# Mutating a minibinder against a Burkholderiaceae PIN family toxin

A phenylalanine at the end of a helix, followed by two acidic loop residues, marked this site on the target, the PIN family toxin component of a Burkholderiaceae toxin-antitoxin system. All structures and outcomes came from comparing predicted complexes, and none was measured.

Target sequence: MSVLDLCPKILGMSTPRLVIDTNVLLDLFVFEDPRVAALHDNITSKRCLVFFCSEMLDEFRDVLGRAQFSLSKEDQNNILRYWQNLGTLASIEHSAPVRCSDPDDQIFINLAFQIRPATLYSKDLALIDLRNNLRDLKIELLTY

Starting binder: MPRLGYLDIAGIRIPANLARFLDEPLNEDERRNRRAYRADPDAYARRVRAYLRRHLGPRLAAADVERLAEQHDRTTAAEFGRPQ

A model of the two together, with the target as the first chain:
């Protein structure tokens, strides 16, 4: 599947379900990385459905406020609000049977597990190391 | 969609898609990078500076790249804690 086809193929009538790592959100909304332009278009056109939980939104809010980005409070709020309006809030009720060595990444696995079949977008090496285990659970890990 | 276009870092206006190279040395694999920094902060800083020269050097003035590297070193020290 090419970079331009960042969502898995739709089987029958189902729309692909996505969980997106915070660093990918930075590429989407802070760095405007062209490698994720097709992903952004698929999300806004509703060809893919994105999910997040409150803890993921809190993490994104915290990261947007890092001094290294020098973002105004207005820009931080606008980006966060834009992302919140693109997706669906979910509560994690179960832990996945696959554990990540980085506990900060476990929450992304848990949400992807809950909404299976799912796609998890991440550049994190700890998650990439688990790609085969995640695939066995119907979680496709995509990177770029 | 909000469009930033540029970020202002260390007094230097940087296109947003180039600014990601300032983030990746800290945050792409934070646990490993924190461990490496704390084991030898000077070696870590040299690797980051080489990385920034490689990716930013073709597009920014050399003095600006060095200022960004110095700011990155200060940010790293604040985030990872410089050992004694």
């Amino acid at each position: 599947m090419s970079v331009l086809d960042l969502c898995p193929k739709i089987l029958g009538m189902s729309t692909p379900r996505l969980v997106i790592d915070t660093n990918v959100l930075l590429d989407l909304f802070v760095f405007e990385d062209p490698r994720v332009a097709a992903l952004h278009d698929n999300i806004t056109s509703k060809r893919c459905l994105v999910f997040f939980c409150s803890e993921m939104l809190d993490e994104f809010r915290d990261v947007l406020g890092r001094a290294q980005f020098s973002l105004s409070k207005e820009d931080q709020n606008n980006i966060l609000r834009y992302w919140q309006n693109l997706g669906t809030l979910a509560s994690i009720e179960h832990s996945a049977p696959v554990r990540c060595s980085d506990p900060d990444d476990q929450i992304f696995i848990n949400l992807a597990f809950q909404i299976r079949p799912a796609t998890l977008y991440s550049k994190d090496l700890a998650l990439i190391d688990l790609r085969n285990n995640l695939r066995d659970l119907k979680i496709e890990l995509l990177t770029y | 969609m909000p469009r930033l276009g540029y970020l202002d870092i260390a007094g230097i206006r940087i296109p947003a898609n180039l600014a990601r190279f300032l983030d990746e040395p800290l945050n792409e694999d934070e646990r490993r990078n924190r461990r490496a920094y704390r084991a030898d902060p000077d070696a870590y800083a040299r690797r980051v500076r080489a990385y920034l020269r490689r990716h930013l050097g073709p597009r920014l003035a050399a003095a600006d790249v060095e200022r960004l590297a110095e700011q990155h070193d200060r940010t790293t020290a604040a985030e990872f804690g410089r050992p004694q």

The 84-residue starting binder could not be placed reliably on the target. It served as the first reference, meaning the best design so far, from which each variant was made and against which it was judged. Mutations always refer to the binder.

## L4R and D29F

L4R with D29F was computed to be unfavorable. One loop gained a positive charge and another traded an acid for an aromatic ring, but the binder's placement stayed uncertain.

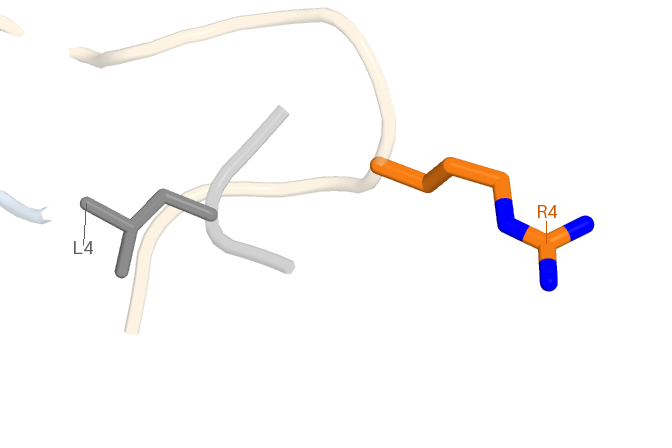
Close-up of L4R, with the old side chain gray and the new one orange; target residues, otherwise blue, are too distant to appear. Each close-up shows one of several predicted models, with close polar atoms joined by dashes; some don't hold up in repeat predictions, and the text doesn't count them.

## M1Q and I9V

M1Q and I9V were predicted to diminish binding. A more polar N-terminus and a smaller side chain in the first strand yielded no dependable complex to interpret.

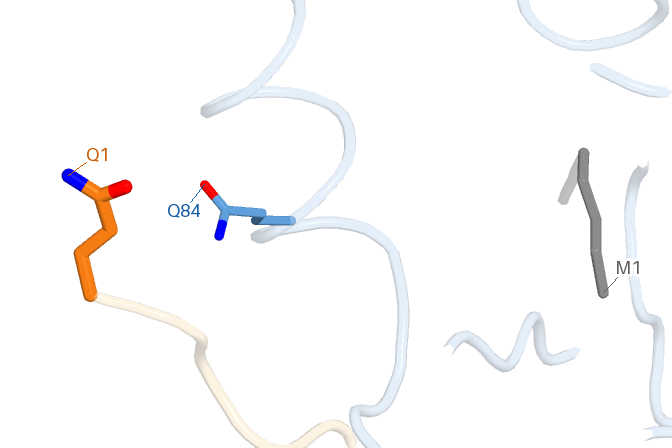
M1Q, shown with target Gln84.

## R20K and D23R

Combining R20K with D23R was predicted to be deleterious. The first helix became more positive, and the binding mode remained unresolved.

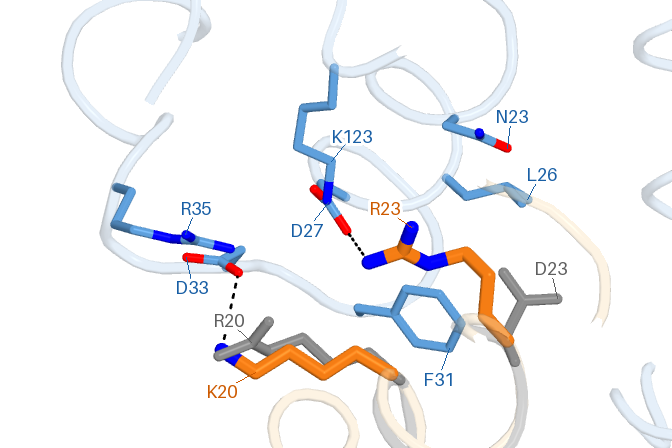
R20K and D23R among target residues including Asp27, Phe31 and Asp33.

## M1Q, I12V and T75I

The variant carrying M1Q, I12V and T75I was computed to be unfavorable. It altered the N-terminus, second strand and fourth helix, with no trustworthy contacts to explain the result.

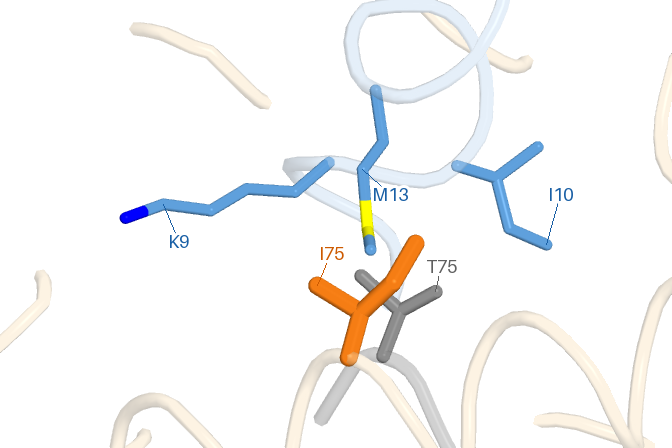
T75I, shown with target Lys9, Ile10 and Met13.

## N27R and D29E

N27R plus D29E was predicted to diminish binding. Adding a positive charge to the first helix and lengthening a nearby loop acid left the docking undefined.

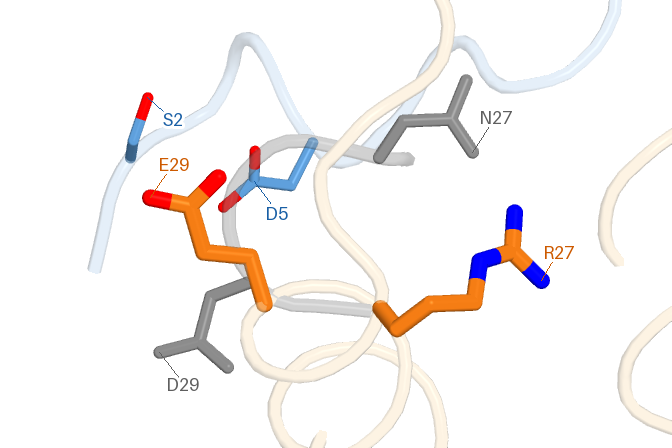
N27R and D29E with target Ser2 and Asp5.

## A16W and R31H

Together, A16W and R31H were predicted to be deleterious. The first and second helices each gained a ring, but no credible interface emerged.

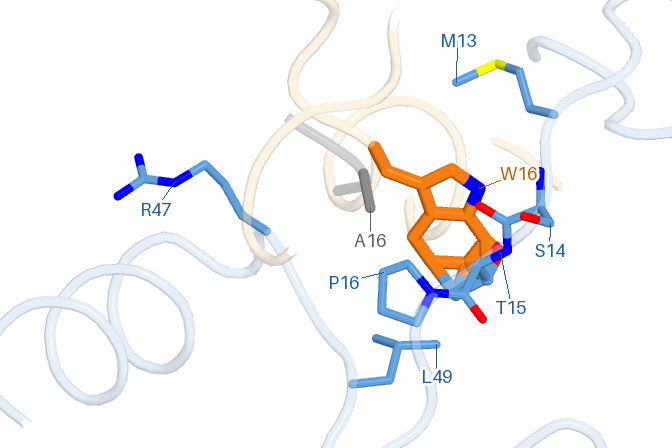
A16W with target residues including Met13, Pro16 and Leu49.

## M1D and N27E

M1D with N27E was computed to be unfavorable. Extra acids at the N-terminus and in the first helix did not settle the binder, so the starting design remained the reference.

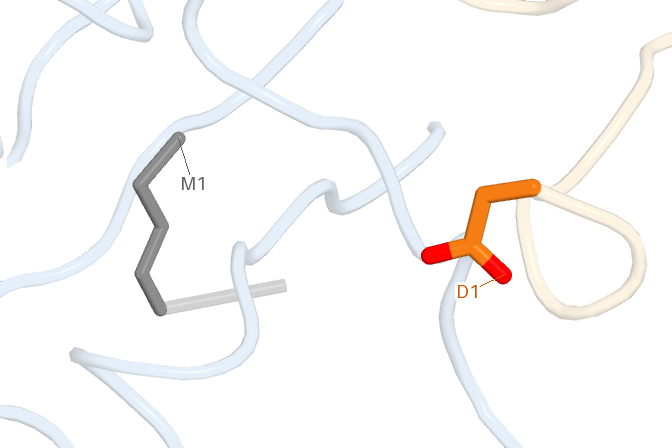
M1D, with no target residue near enough to draw.

## E28N and T75I

E28N and T75I were predicted to boost binding greatly, and both were carried forward. The binder now took a defined position, with its Ile75, in the fourth helix, resting against target Ala67 and Gln68. Its loop residue Asn28 made no persistent contact.

Replacing threonine's hydroxyl with hydrocarbon plausibly suited the alanine methyl and the glutamine's aliphatic stem. However, T75I had also appeared in an unfavorable variant, and removing the charge at position 28 may have mattered, so neither mutation could take sole credit.

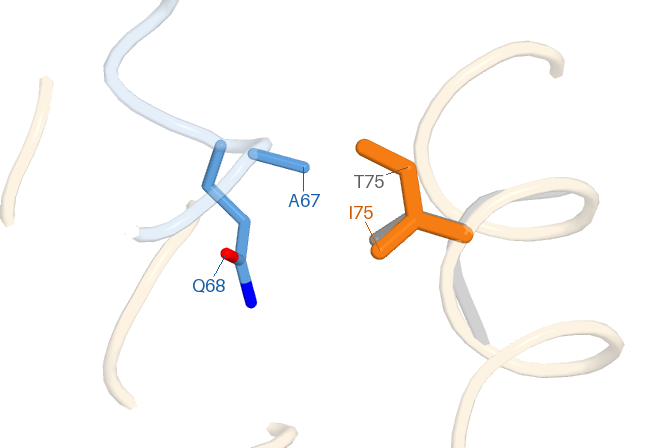
T75I beside target Ala67 and Gln68.

## F21Y and Q71N

F21Y with Q71N was computed to be favorable and became the reference. Binder position 21, in the first helix, had no lasting target contact with either ring. In the fourth helix, Gln71 had grazed target Ser70, and the shorter asparagine lost that touch.

Elsewhere, binder Met1 exchanged target Ile79 for His40, while binder Pro2 gained packing against target Ile79 and Tyr82. This shift may have helped, but contacts at the mutated positions did not explain the gain.

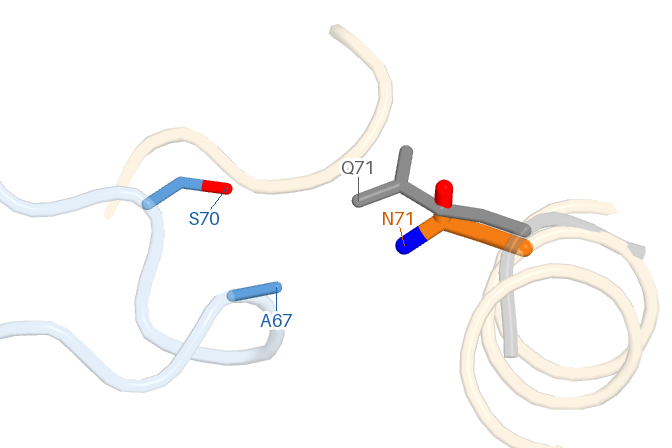
Q71N with target Ala67 and Ser70.

## R3L, I9Y and A19E

The combination of R3L, I9Y and A19E was predicted to be strongly deleterious, and the binder lost its defined position. In the reference, its loop residue Arg3 had brushed target Glu32, its Ile9 had skimmed target Gln68, Phe69 and Ser70, and its Ala19 had lain against target Phe31. A carboxylate facing that phenyl ring was a plausible liability, though the mutations were not separated.

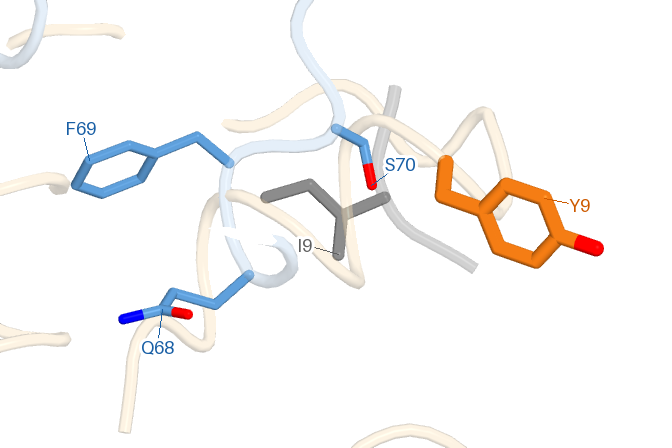
I9Y with target Gln68, Phe69 and Ser70.

## L7V, D23Y and N27W

L7V, D23Y and N27W were predicted to diminish binding sharply. Binder Asp23 had formed a salt bridge with target Arg66 and a hydrogen bond to Gln68. Tyrosine gave up both, packing against target Leu26, Phe31 and Val63 as well as Phe69. Binder Trp27 kept target Arg66 and added Gln68, while Val7, in the binder's first strand, lost a faint contact with target Val30.

Backbone hydrogen bonds from binder Leu4 and Gly5 to target Glu32 also disappeared. The extra aromatic packing apparently could not repay the lost polar interactions.

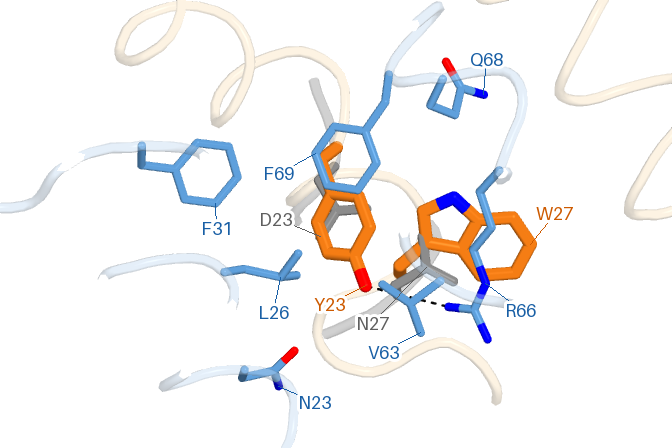
D23Y and N27W among target residues including Phe31, Arg66 and Gln68.

## M1W, I9L and N27R

Introducing M1W, I9L and N27R was computed to be highly unfavorable, despite new contacts. Binder Trp1 added target Phe29 and Glu32, binder Leu9 settled against target Phe69, and binder Arg27 hydrogen-bonded to target Asn23.

The new arginine also sat near target Arg66, where repulsion was likely. Binder Arg20 lost its salt bridge to target Asp27, and binder Pro2 left target Ile79 and Tyr82. These costs may have outweighed the additions.

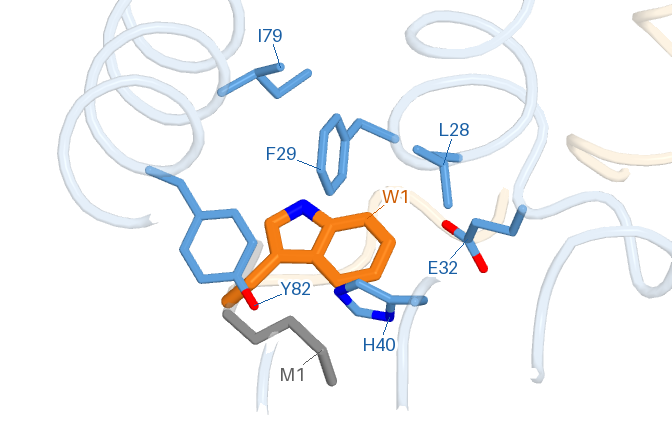
M1W with target residues including Phe29, His40 and Tyr82.

## M1P, I14V and N27A

M1P, I14V and N27A were predicted to be beneficial, and all three entered the reference. Binder Pro1 kept target Tyr82 but released His40. Binder Ala27 only grazed target Arg66, against which asparagine had packed, and position 14 in the binder's second strand still had no stable contact.

The gains lay elsewhere: binder Leu7 packed against target Phe69 and Leu71, and binder Ala16 against target Glu32, although binder Pro2 lost target Ile79. The smaller side chains may have allowed closer seating.

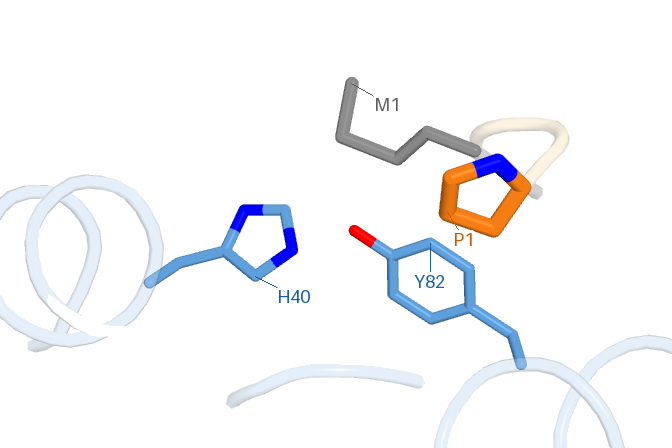
M1P beside target His40 and Tyr82.

## L4A and D23I

L4A with D23I was predicted to be severely deleterious, leaving no reliable complex. Binder Leu4 had rested on target Leu71 and Asp75, which alanine would struggle to reach. Binder Asp23 had paired with target Arg66 and Gln68, and isoleucine could supply neither the charge nor the hydrogen bond. Either loss could have been responsible.

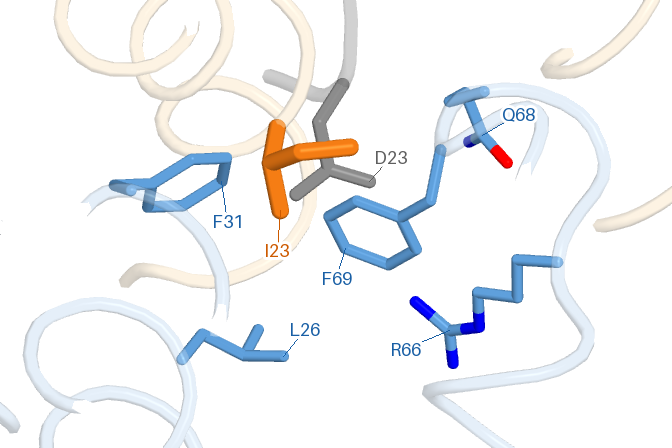
D23I with target Leu26, Phe31, Arg66, Gln68 and Phe69.

## P1M, L7Y and I9Y

The P1M, L7Y and I9Y variant was computed to be very unfavorable and could not be placed with confidence. Methionine had been tolerated at the N-terminus, so suspicion fell on the strand tyrosines. They may have been too bulky where binder Leu7 had fitted against target Phe69 and Leu71 and binder Ile9 had made light contact.

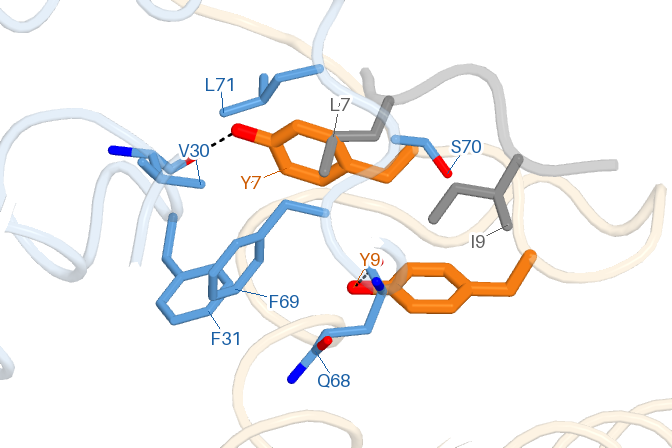
L7Y and I9Y with target residues including Phe69, Ser70 and Leu71.

## P1Y and I9H

P1Y and I9H were predicted to diminish binding greatly. Binder Tyr1 reached beyond target Tyr82 to Phe29, Asn78 and Ile79, and binder His9 pressed against target Phe69 and Ser70. Meanwhile, binder Leu7 moved from target Phe69 and Leu71 to Phe31, and binder Arg20 lost target Asp27. The new packing seemed to displace more valuable interactions.

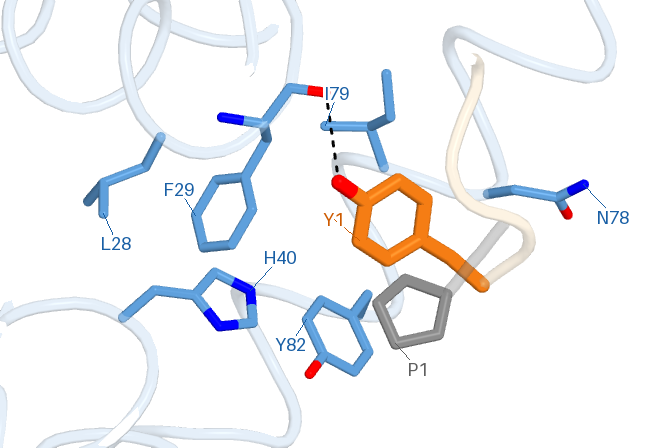
P1Y with target residues including Phe29, Asn78, Ile79 and Tyr82.

## P1K and L26H

Pairing P1K with L26H was predicted to be strongly deleterious. Binder Lys1 added target Phe29 and His40, but His26, in the binder's first helix, lost leucine's packing against target Gln68. Binder Asp23 also lost its hydrogen bond to that glutamine and its contact with target Phe31, suggesting that the leucine had helped seat this helix.

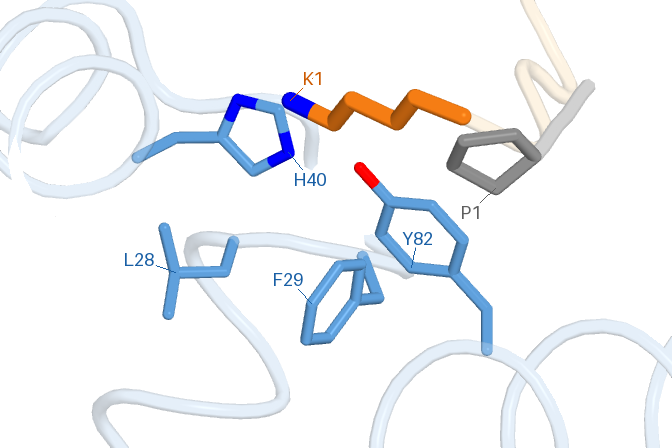
P1K with target Leu28, Phe29, His40 and Tyr82.

## A16F and A19L

A16F plus A19L was computed to be highly unfavorable, and the docking became uncertain. Both alanines of the binder's first helix had lain against target Phe31, with Ala16 also meeting target Glu32. Larger side chains probably left too little room for the target's ring.

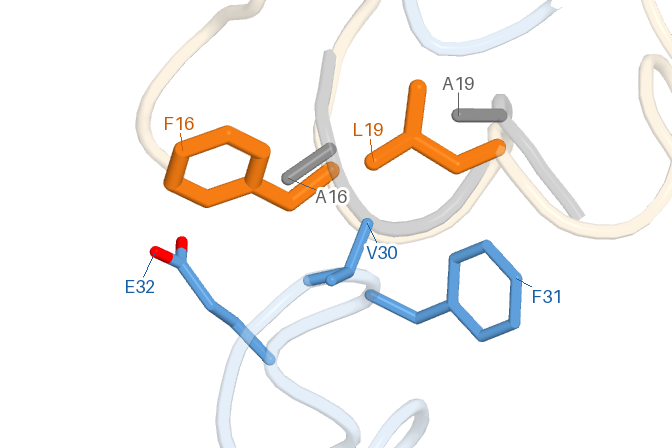
A16F and A19L with target Val30, Phe31 and Glu32.

## L4Y and I9Y

L4Y and I9Y were predicted to diminish binding steeply, with no dependable placement. Tyrosine may have crowded the spot where binder Leu4 met target Leu71 and Asp75 and offered its backbone to target Glu32. Every variant containing I9Y lost its defined position, although that mutation was never tested alone.

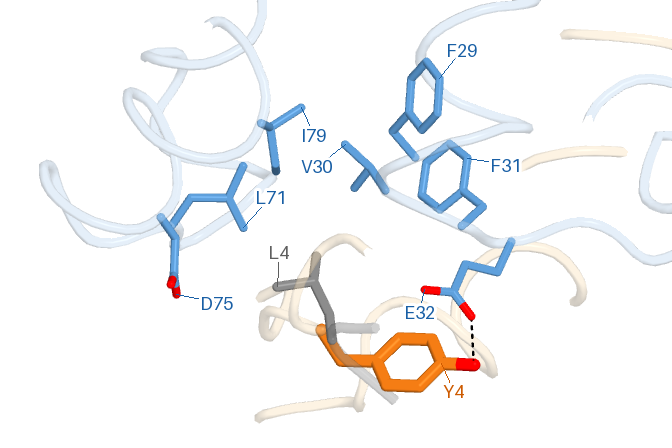
L4Y with target residues including Glu32, Leu71 and Asp75.

## The resulting design

The best design carried M1P, I14V, F21Y, N27A, E28N, Q71N and T75I. It had a confidently modelled interface and was computed to be far more favorable than the start.

Final sequence: PPRLGYLDIAGIRVPANLARYLDEPLANDERRNRRAYRADPDAYARRVRAYLRRHLGPRLAAADVERLAENHDRITAAEFGRPQ

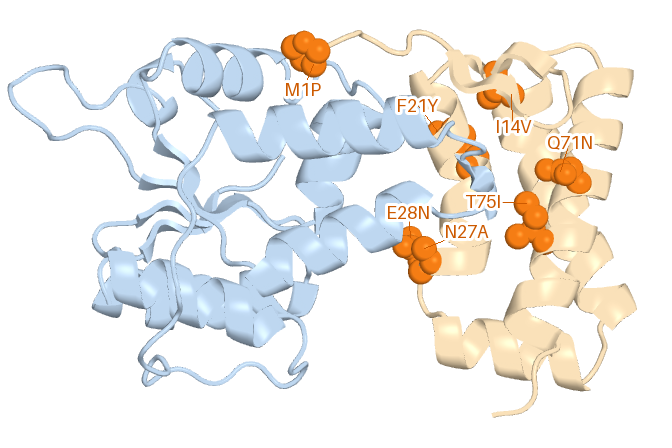
The whole final complex, with the target pale blue, the binder pale orange and side chains that differ from the start as orange spheres.

## What the predictions favored

The favored binder laid its first helix across target Phe31, with small side chains at positions 16 and 19. Complementary charges flanked the ring: binder Arg20 bridged target Asp27 and Asp33, despite nearby target Arg35 and Lys123, and binder Asp23 engaged target Arg66 and Gln68.

Aliphatic side chains supplied the surrounding packing, with binder Leu4 and Leu7 on target Leu71, Leu7 also on target Phe69, and binder Leu26 and Ile75 on target Gln68. Target Glu32 took a salt bridge from binder Arg3 and backbone hydrogen bonds from binder Leu4 and Gly5. A compact N-terminal proline sufficed against target Tyr82.

Because mutations always came in groups, the cautions remained inferences. The predictions disfavored bulk or charge at binder positions 16 and 19, loss of the acid at 23, rings at 4, 7, 9 or 26, and a positive charge beside target Arg66. Extra packing did not pay when it came with broken salt bridges or hydrogen bonds.